Researcher: Which surface does the binder cover? The target is a LytR/CpsA/Psr regulator C-terminal domain-containing protein from an unclassified Pseudonocardia, and the binder is a nanobody, numbered sequentially along its chain.

Target sequence: MQVVNASSRSGLAGEVSETLNSLGFDVGEPESADQPTTETVIRFSPDQAAAAEVLRATVPSASEVPDPGSTNVLQLVLGQSFDDVVRAPSEPIALAAPTTEASAEPAVTCT

Starting nanobody: QVQLVESGGGSVQPGESLRLSCQASGRGFEKLILAWYRQAPGKQRELVARISNIGLLLYGDSAWGRFTISRDNTRNTVYLQMTSLNVEDTAVYYCNGQEWDPDTFRHYGEYWGRGTQVTVSS

Folding the sequences together gives this model.
């Protein structure tokens, strides 16, 4: 997935990307939009609908926006409405196939 | 070299509130990612809340809707405001600080306080 900074706040997409990575999301390099937007949205293709639901629970201020003409799209677009809040689930996130993770990290938070 | 000291723990009844404080000594508090963790007897330590140096908030399920993390960089202090406490919140609460290098995007220093006990019992 990708995080896109469409806010006026420098560094926000990088911080959100790192936070989501720590929760088990497979997040690529953060991107910046050419222009700020108001809304915070989750843009997703039909094949990513289950992952979009998990992401929506993790970023409660975001609205889901389907992209029915695409495949393999999952983007969190941080608009000016982003409230700075991310919610960590008590259970590990199972968005990617579990066999591809480096073997240490679904639930271990220390040591 | 940062040292973290928690305070504000104690015994309260269910439904009451507590505010935990964590005082940092040393330089560079404003660059730290700060967090509260807790560990109940026989359980794994879990994230309660985290606040980044730019104000990004991460709340765990146990904290959602009840706890608020905040920071005051002028006092080198991070706070955890806890409301609507229940017996399941009984734990040792640990302050955590993590250094982050924005140029390399790497976390490279981590500091823990010794913890403060919170007990919720009727």
């Amino acid at each position: 997935m990708q995080v896109v900074n469409a806010s006026s706040r420098s560094g926000l997409a990088g911080e959100v990307s790192e936070t989501l990575n720590s929760l088990g999301f497979d997040v690529g390099e953060p991107e910046s939009a050419d222009q700020p937007t108001t809304e915070t949205v989750i843009r997703f293709s039909p094949d990513q609908a289950a992952a979009a639901e998990v992401l929506r629970a993790t970023v409660p201020s975001a609205s889901e926006v389907p992209d029915p003409g695409s495949t393999n799209v999952l983007q969190l677009v941080l608009g000016q409405s982003f409230d700075d809040v991310v919610r960590a689930p008590s259970e590990p996130i199972a968005l990617a196939a579990p066999t591809t993770e480096a073997s240490a990290e679904p639930a271990v938070t220390c040591t | 070299q940062v040292q973290l000291v928690e305070s504000g723990g104690g015994s309260v009844q269910p439904g009451e509130s507590l505010r935990l404080s964590c005082q940092a000594s040393g330089r560079g508090f404003e660059k730290l990612i700060l967090a509260w963790y807790r560990q109940a007897p026989g359980k794994q330590r879990e994230l309660v809340a985290r606040i980044s140096n730019i104000g990004l908030l991460l709340y765990g399920d146990s904290a959602w809707g009840r706890f608020t993390i905040s920071r005051d960089n002028t006092r080198n202090t991070v706070y955890l405001q806890m409301t609507s406490l229940n017996v399941e919140d009984t734990a040792v609460y640990y302050c955590n600080g993590q250094e982050w290098d924005p140029d390399t995007f790497r976390h490279y220093g981590e500091y823990w306080g010794r913890g403060t006990q919170v007990t919720v019992s009727s």

Modeller: It covers a helix running from target L12 to L23, plus a strand at V85 to R87 and its flanking loops. The nanobody's CDR2 reaches both helix and strand, CDR3 touches the helix, and framework residues D61 and W64 sit by the strand. Every structure and outcome here is computed, with nothing measured at the bench. Each trial is compared with the best design so far, the reference.

Researcher: The first substitution is N53Y, in CDR2. What does it do?

Modeller: Binder N53 only grazes target E15, and with tyrosine, predicted binding is unchanged. The ring rests against E15, apparently adding little, so the starting design remains the reference.

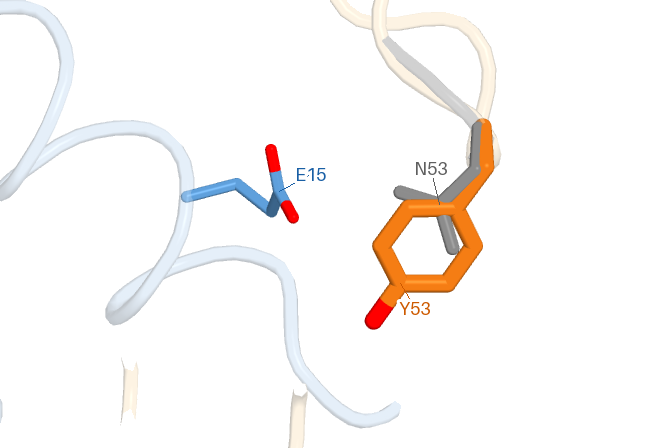
N53Y beside target E15, with the old side chain in gray, the new one in orange and target residues in blue. The close-ups each come from a single predicted structure, whose polar contacts are dashed; a bond that most other predictions lack is treated as absent in the text.

Researcher: What about L56D, also in CDR2?

Modeller: The leucine lies against target E15, V16, F82 and D84, between helix and strand. Predicted affinity falls sharply, and the variant has no reliable placement on the target. Aspartate probably fails because it removes hydrophobic surface and puts a negative charge between two acidic residues.

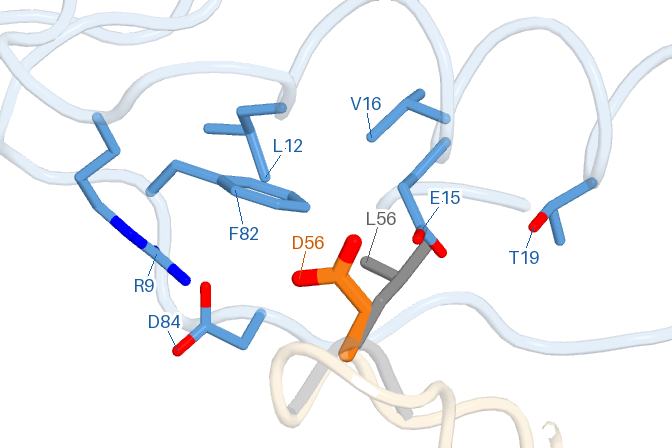
L56D laid onto the earlier design's pose, near target E15, V16, F82 and D84.

Researcher: And L56I together with T104L?

Modeller: That replaces the same leucine, plus a CDR3 threonine with no stable target contact. Predicted binding is improved, and this becomes the reference. I56 contacts target V16, T19 and D84, while L104 still makes no lasting contact. Binder F105 gains packing against the helix, and W100 takes over from S52 in hydrogen bonding to E15. Isoleucine may fit better, but this trial cannot separate the two substitutions.

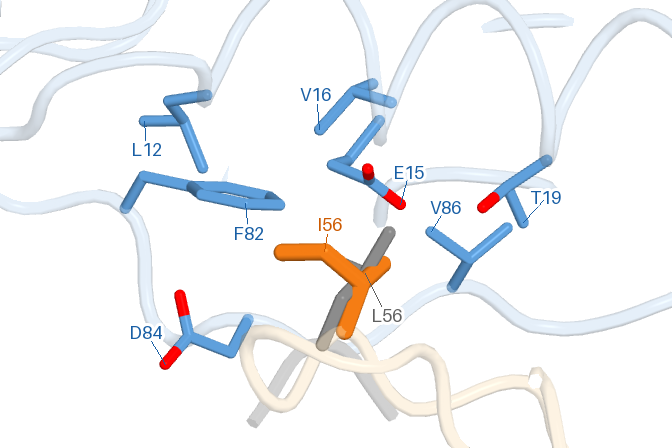
L56I among target residues including V16, T19 and D84.

Researcher: How does I33H with L58I fare?

Modeller: Binder I33, in CDR1, brushes target E18, while L58, in CDR2, nestles against T19, L23, V86, R87 and A88. Predicted affinity falls, so neither is kept. H33 forms hydrogen bonds to E15 and E18, but I58 loses R87. Isoleucine's earlier branch may fit this site less well, though either substitution could be responsible.

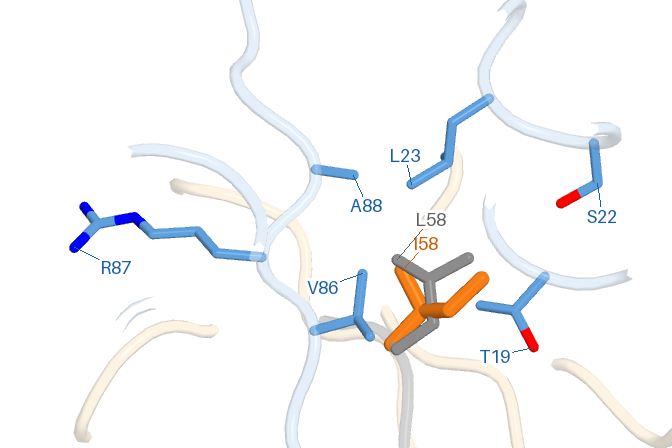
L58I with target T19, L23, V86, R87 and A88.

Researcher: Next is I33G with S52F.

Modeller: Both old residues make only glancing contact, I33 with target E18 and S52, in CDR2, with E15. Predicted binding is greatly reduced. G33 has no consistent contact, and F52 presses on E15 and T19, while binder R50 loses its salt bridge to E18 and hydrogen bond to T19. The ring may crowd the helix, although the glycine could also contribute.

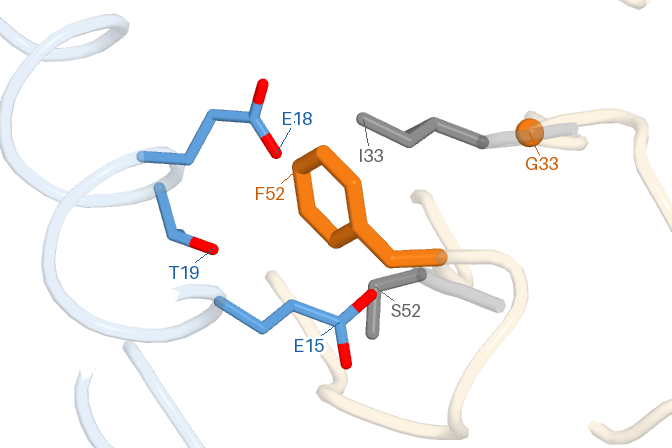
S52F and I33G beside target E15, E18 and T19.

Researcher: What happens with L57K?

Modeller: Binder L57, in CDR2, pairs its backbone with target D84 and V86 and rests its side chain on V85. Predicted affinity holds level, and the reference stays. Lysine keeps both backbone hydrogen bonds, and binder Y59 picks up the lost V85 contact. The main chain seems to do most of the work here.

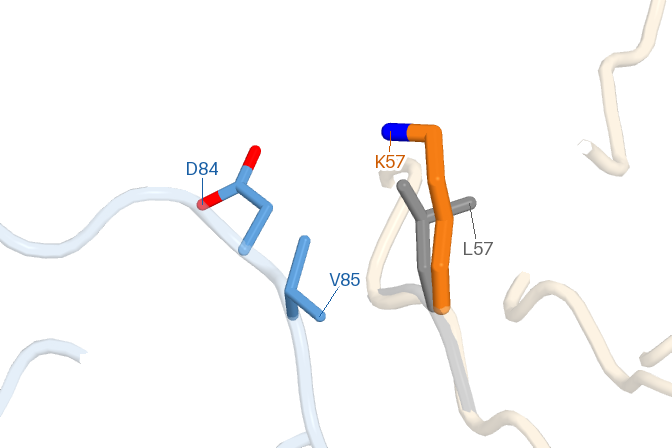
L57K next to target D84 and V85.

Researcher: And L58I paired with H107L?

Modeller: L58 bridges the helix and strand, and H107, in CDR3, both hydrogen bonds to and leans on target E18. There is a large fall in predicted affinity. I58 retains only T19 and A88, L107 scarcely reaches E18, and binder F105 loses its packing on S17 and E18. Leucine cannot replace histidine's hydrogen bond, so both changes plausibly cost something.

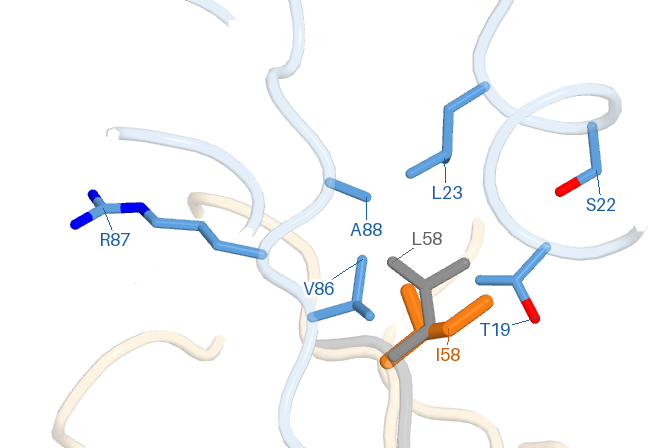
L58I amid target T19, L23, V86 and A88.

Researcher: What does L58F do on its own?

Modeller: It puts a ring where leucine touches target T19, L23 and V86 to A88. Predicted binding is much reduced. Phenylalanine keeps those contacts except R87, but binder R50 and I56 both lose T19. The larger side chain likely disturbs its neighbours, suggesting that shape matters as well as hydrophobicity.

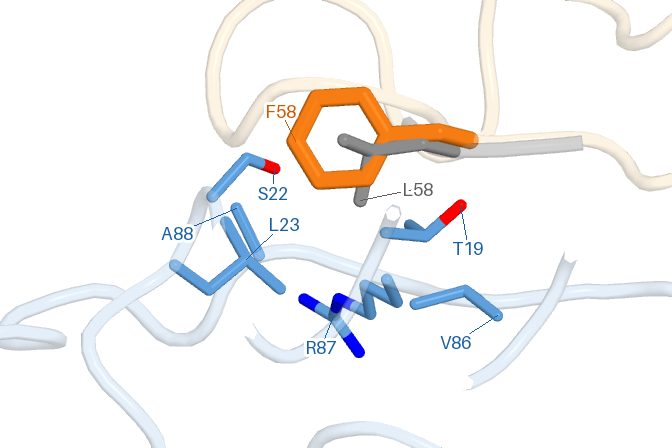
L58F against target T19, L23, V86 and A88.

Researcher: How about I33M with I56S?

Modeller: I33 skims target E18, and I56 sits on V16, T19 and D84. Predicted affinity falls steeply, leaving no dependable pose. Losing hydrophobic bulk at 56 is a likely cause, consistent with the aspartate result, but the methionine's part is unresolved.

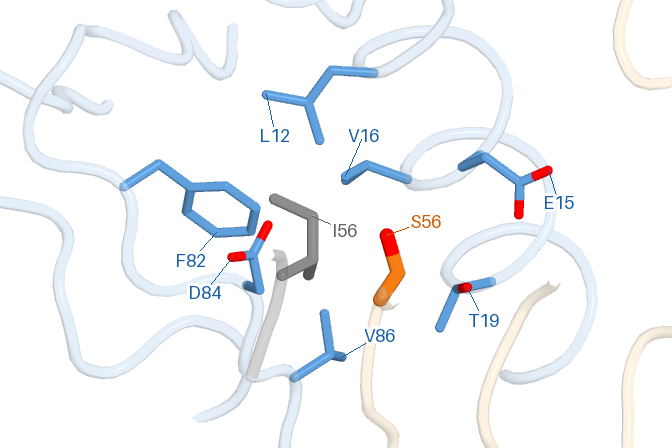
I56S near target V16, T19 and D84.

Researcher: Then L58P?

Modeller: Proline replaces the leucine spanning target T19, L23 and the strand. Predicted binding is severely reduced, and no convincing complex emerges. Proline lacks leucine's reach and probably distorts the backbone between binder L57 and Y59, which both pair with the target strand.

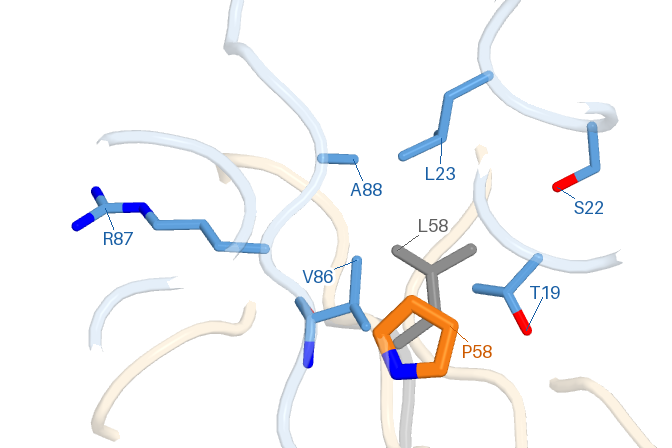
L58P laid onto the earlier design's pose, near target T19, L23 and V86.

Researcher: What comes of L57E?

Modeller: The leucine, again, has backbone bonds to target D84 and V86 and side-chain contact with V85. Predicted binding is essentially unchanged, so the reference stands. Glutamate preserves the pairing, and binder Y59 again covers V85. Since either charge is tolerated, this side chain is probably fairly exposed.

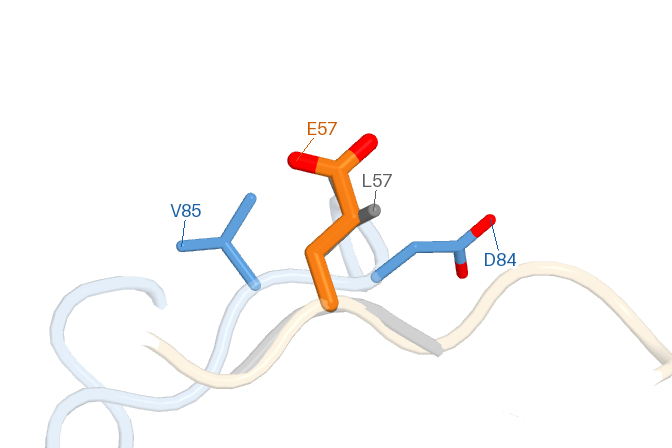
L57E next to target D84 and V85.

Researcher: And L58N?

Modeller: That places a polar group of similar size where leucine meets target T19, L23, V86, R87 and A88. Predicted affinity falls a long way. N58 keeps T19 and V86 and hydrogen bonds to the A88 backbone, but loses L23 and R87. The new bond apparently cannot pay for the missing nonpolar packing.

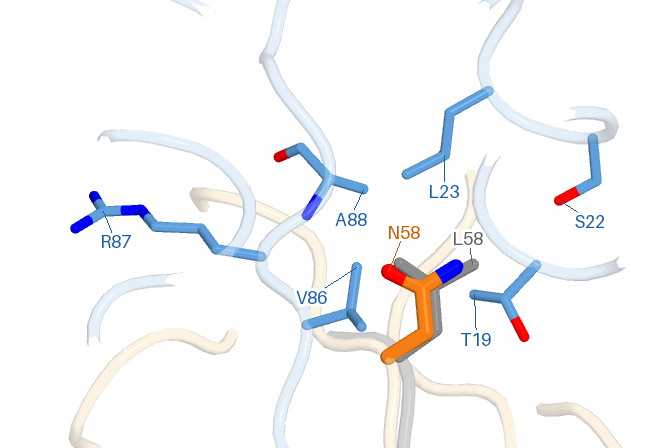
L58N with target T19, L23, V86 and A88.

Researcher: What about S52G?

Modeller: The serine makes only slight contact with target E15. With glycine, predicted affinity rises, and the substitution is carried forward. G52 itself hardly touches E15, but the backbones of binder N53, I54 and G55 now all hydrogen bond to it, while W100 loses its bond. Removing the side chain probably gives the loop room or flexibility to cup the glutamate with its backbone amides.

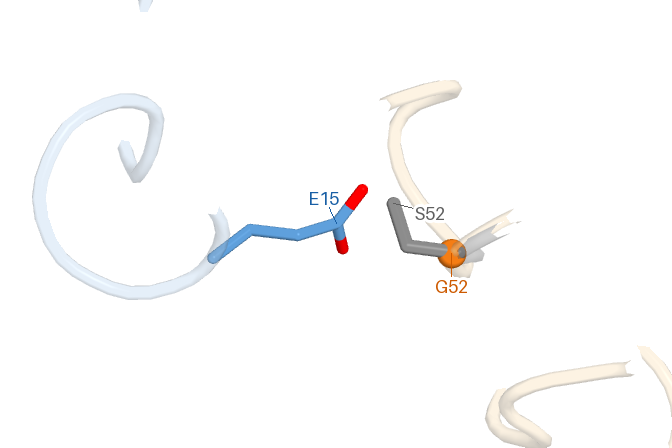
S52G beside target E15.

Researcher: How does L57P fare on that reference?

Modeller: L57 still pairs with target D84 and V86 and touches V85. Predicted binding is drastically reduced, with no trustworthy pose. Unlike lysine and glutamate, proline has no backbone amide hydrogen to donate, so it likely breaks the strand pairing.

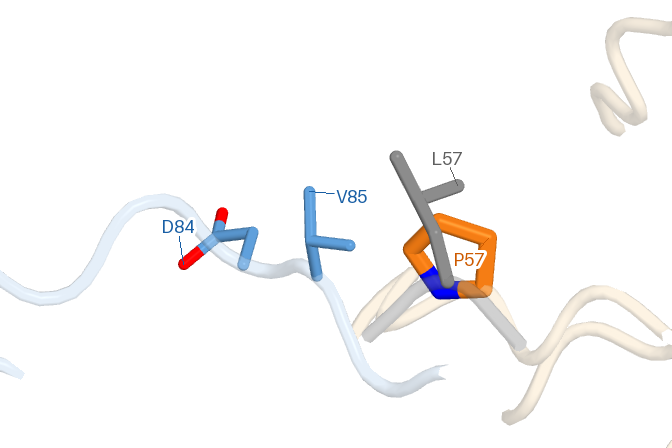
L57P next to target D84 and V85.

Researcher: And I56L, restoring the original residue?

Modeller: I56 now contacts target L12, E15, V16, T19, F82 and D84, and its backbone bonds to E15. Predicted affinity falls, so isoleucine stays. Leucine gains V86 but loses L12 and that backbone bond, and binder G55 loses its E15 bond too. This isolates position 56, and suggests that isoleucine better supports the loop's shape around E15.

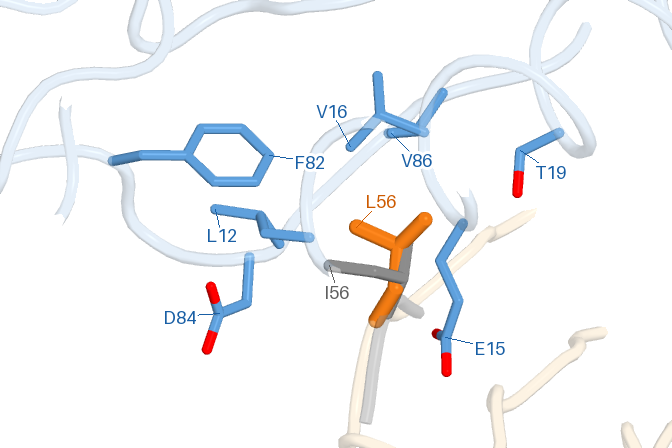
I56L among target L12, E15, V16, F82 and V86.

Researcher: What does G52R do?

Modeller: The glycine is only just in contact with target E15. Arginine leaves predicted binding reduced and is not kept. It forms salt bridges with E15 and E18, but binder N53 and I54 lose their backbone bonds to E15, and I33 loses its packing on E18. Complementary charge seems not to make up for disturbing the loop.

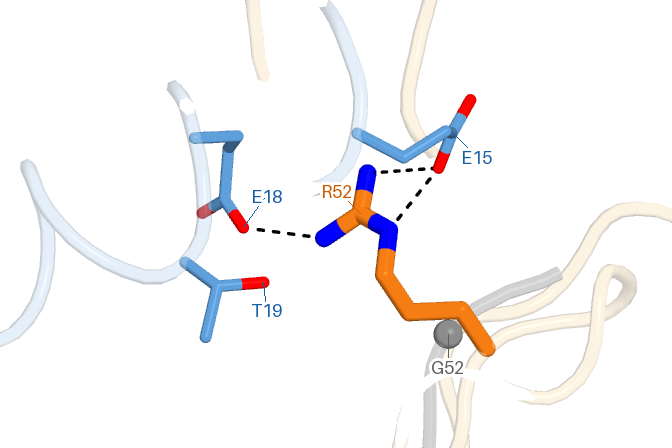
G52R beside target E15, E18 and T19.

Researcher: And N53Q?

Modeller: N53 now hydrogen bonds to target E15 through its backbone. Predicted binding is improved, making this the reference. Q53 keeps the same bond, while binder R50 and I56 lose contact with T19, and F105 with N21. These contacts do not explain the gain.

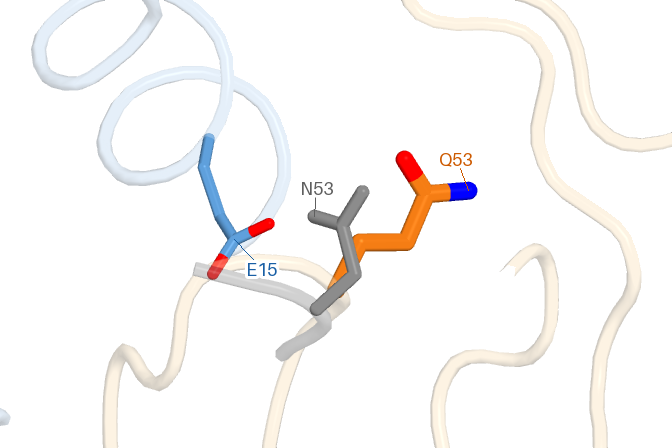
N53Q beside target E15.

Researcher: What about Q53L combined with I56L?

Modeller: Both old residues bond to target E15 through their backbones, and I56 also lies against L12, E15, V16 and D84. Predicted affinity falls, and the reference is retained. Both leucines keep those backbone bonds, and L56 adds T19, F82 and V86, but it loses L12, and binder G55 again loses E15. That echoes I56L alone, so Q53L cannot be judged separately.

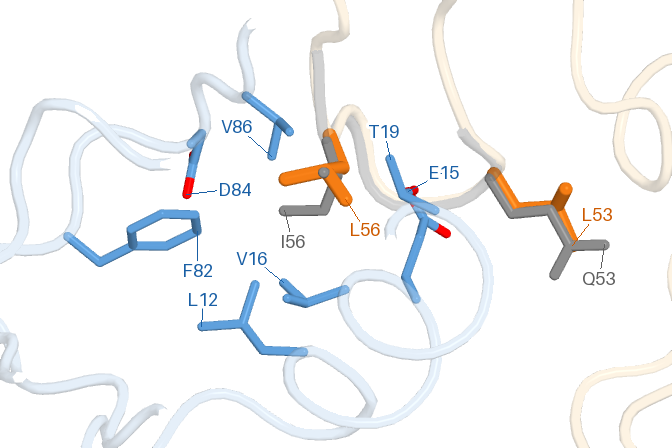
I56L and Q53L near target L12, E15, V16 and F82.

Researcher: How does Y59F fare?

Modeller: Binder Y59, in CDR2, pairs its backbone with target V86 and A88. Predicted binding is about the same, so tyrosine stays. F59 keeps both bonds and takes over the V85 contact from binder L57. The hydroxyl appears dispensable.

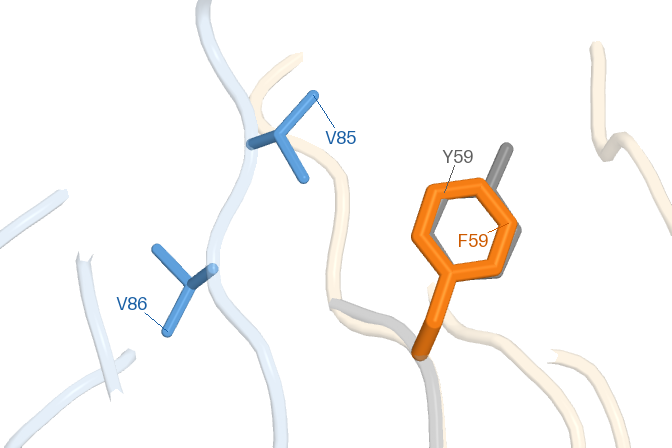
Y59F next to target V85 and V86.

Researcher: Which design is best overall?

Modeller: The one carrying S52G, N53Q, L56I and T104L. Its predicted affinity is far above that of the starting design, and its modelled interface is confident.

Final nanobody: QVQLVESGGGSVQPGESLRLSCQASGRGFEKLILAWYRQAPGKQRELVARIGQIGILLYGDSAWGRFTISRDNTRNTVYLQMTSLNVEDTAVYYCNGQEWDPDLFRHYGEYWGRGTQVTVSS

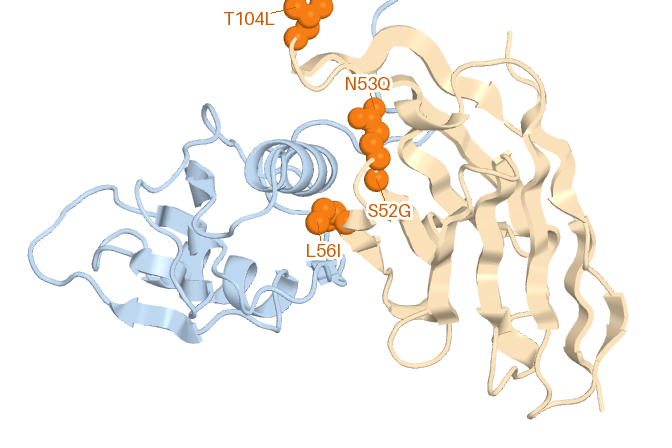
The whole final complex, with the target in pale blue, the binder in pale orange and side chains that differ from the start as orange spheres.

Researcher: So what does this target want from a binder?

Modeller: The predictions favor a CDR2 that grips helix and strand together. On the helix, target E15 takes hydrogen bonds from the backbone of binder residues 53 to 56, with glycine preferred at 52 and, for unclear reasons, glutamine at 53. Between helix and strand, the best side chains tried are hydrophobic and specific in shape: isoleucine at 56, against target L12 and V16, and leucine at 58, against T19, L23 and V86. Along the strand, binder positions 57 and 59 supply backbone pairing, with 57 accepting either charge and 59 either tyrosine or phenylalanine.

Around that core, binder R50 and H107 offer polar partners to target E18, W100 and F105 lie against the helix, and D61 and W64 meet R87, though no trial tests these individually. The predictions argue against proline at 57 or 58, polar residues at 56 or 58, an aromatic ring at 58, and bulk at 52, even when it brings new salt bridges.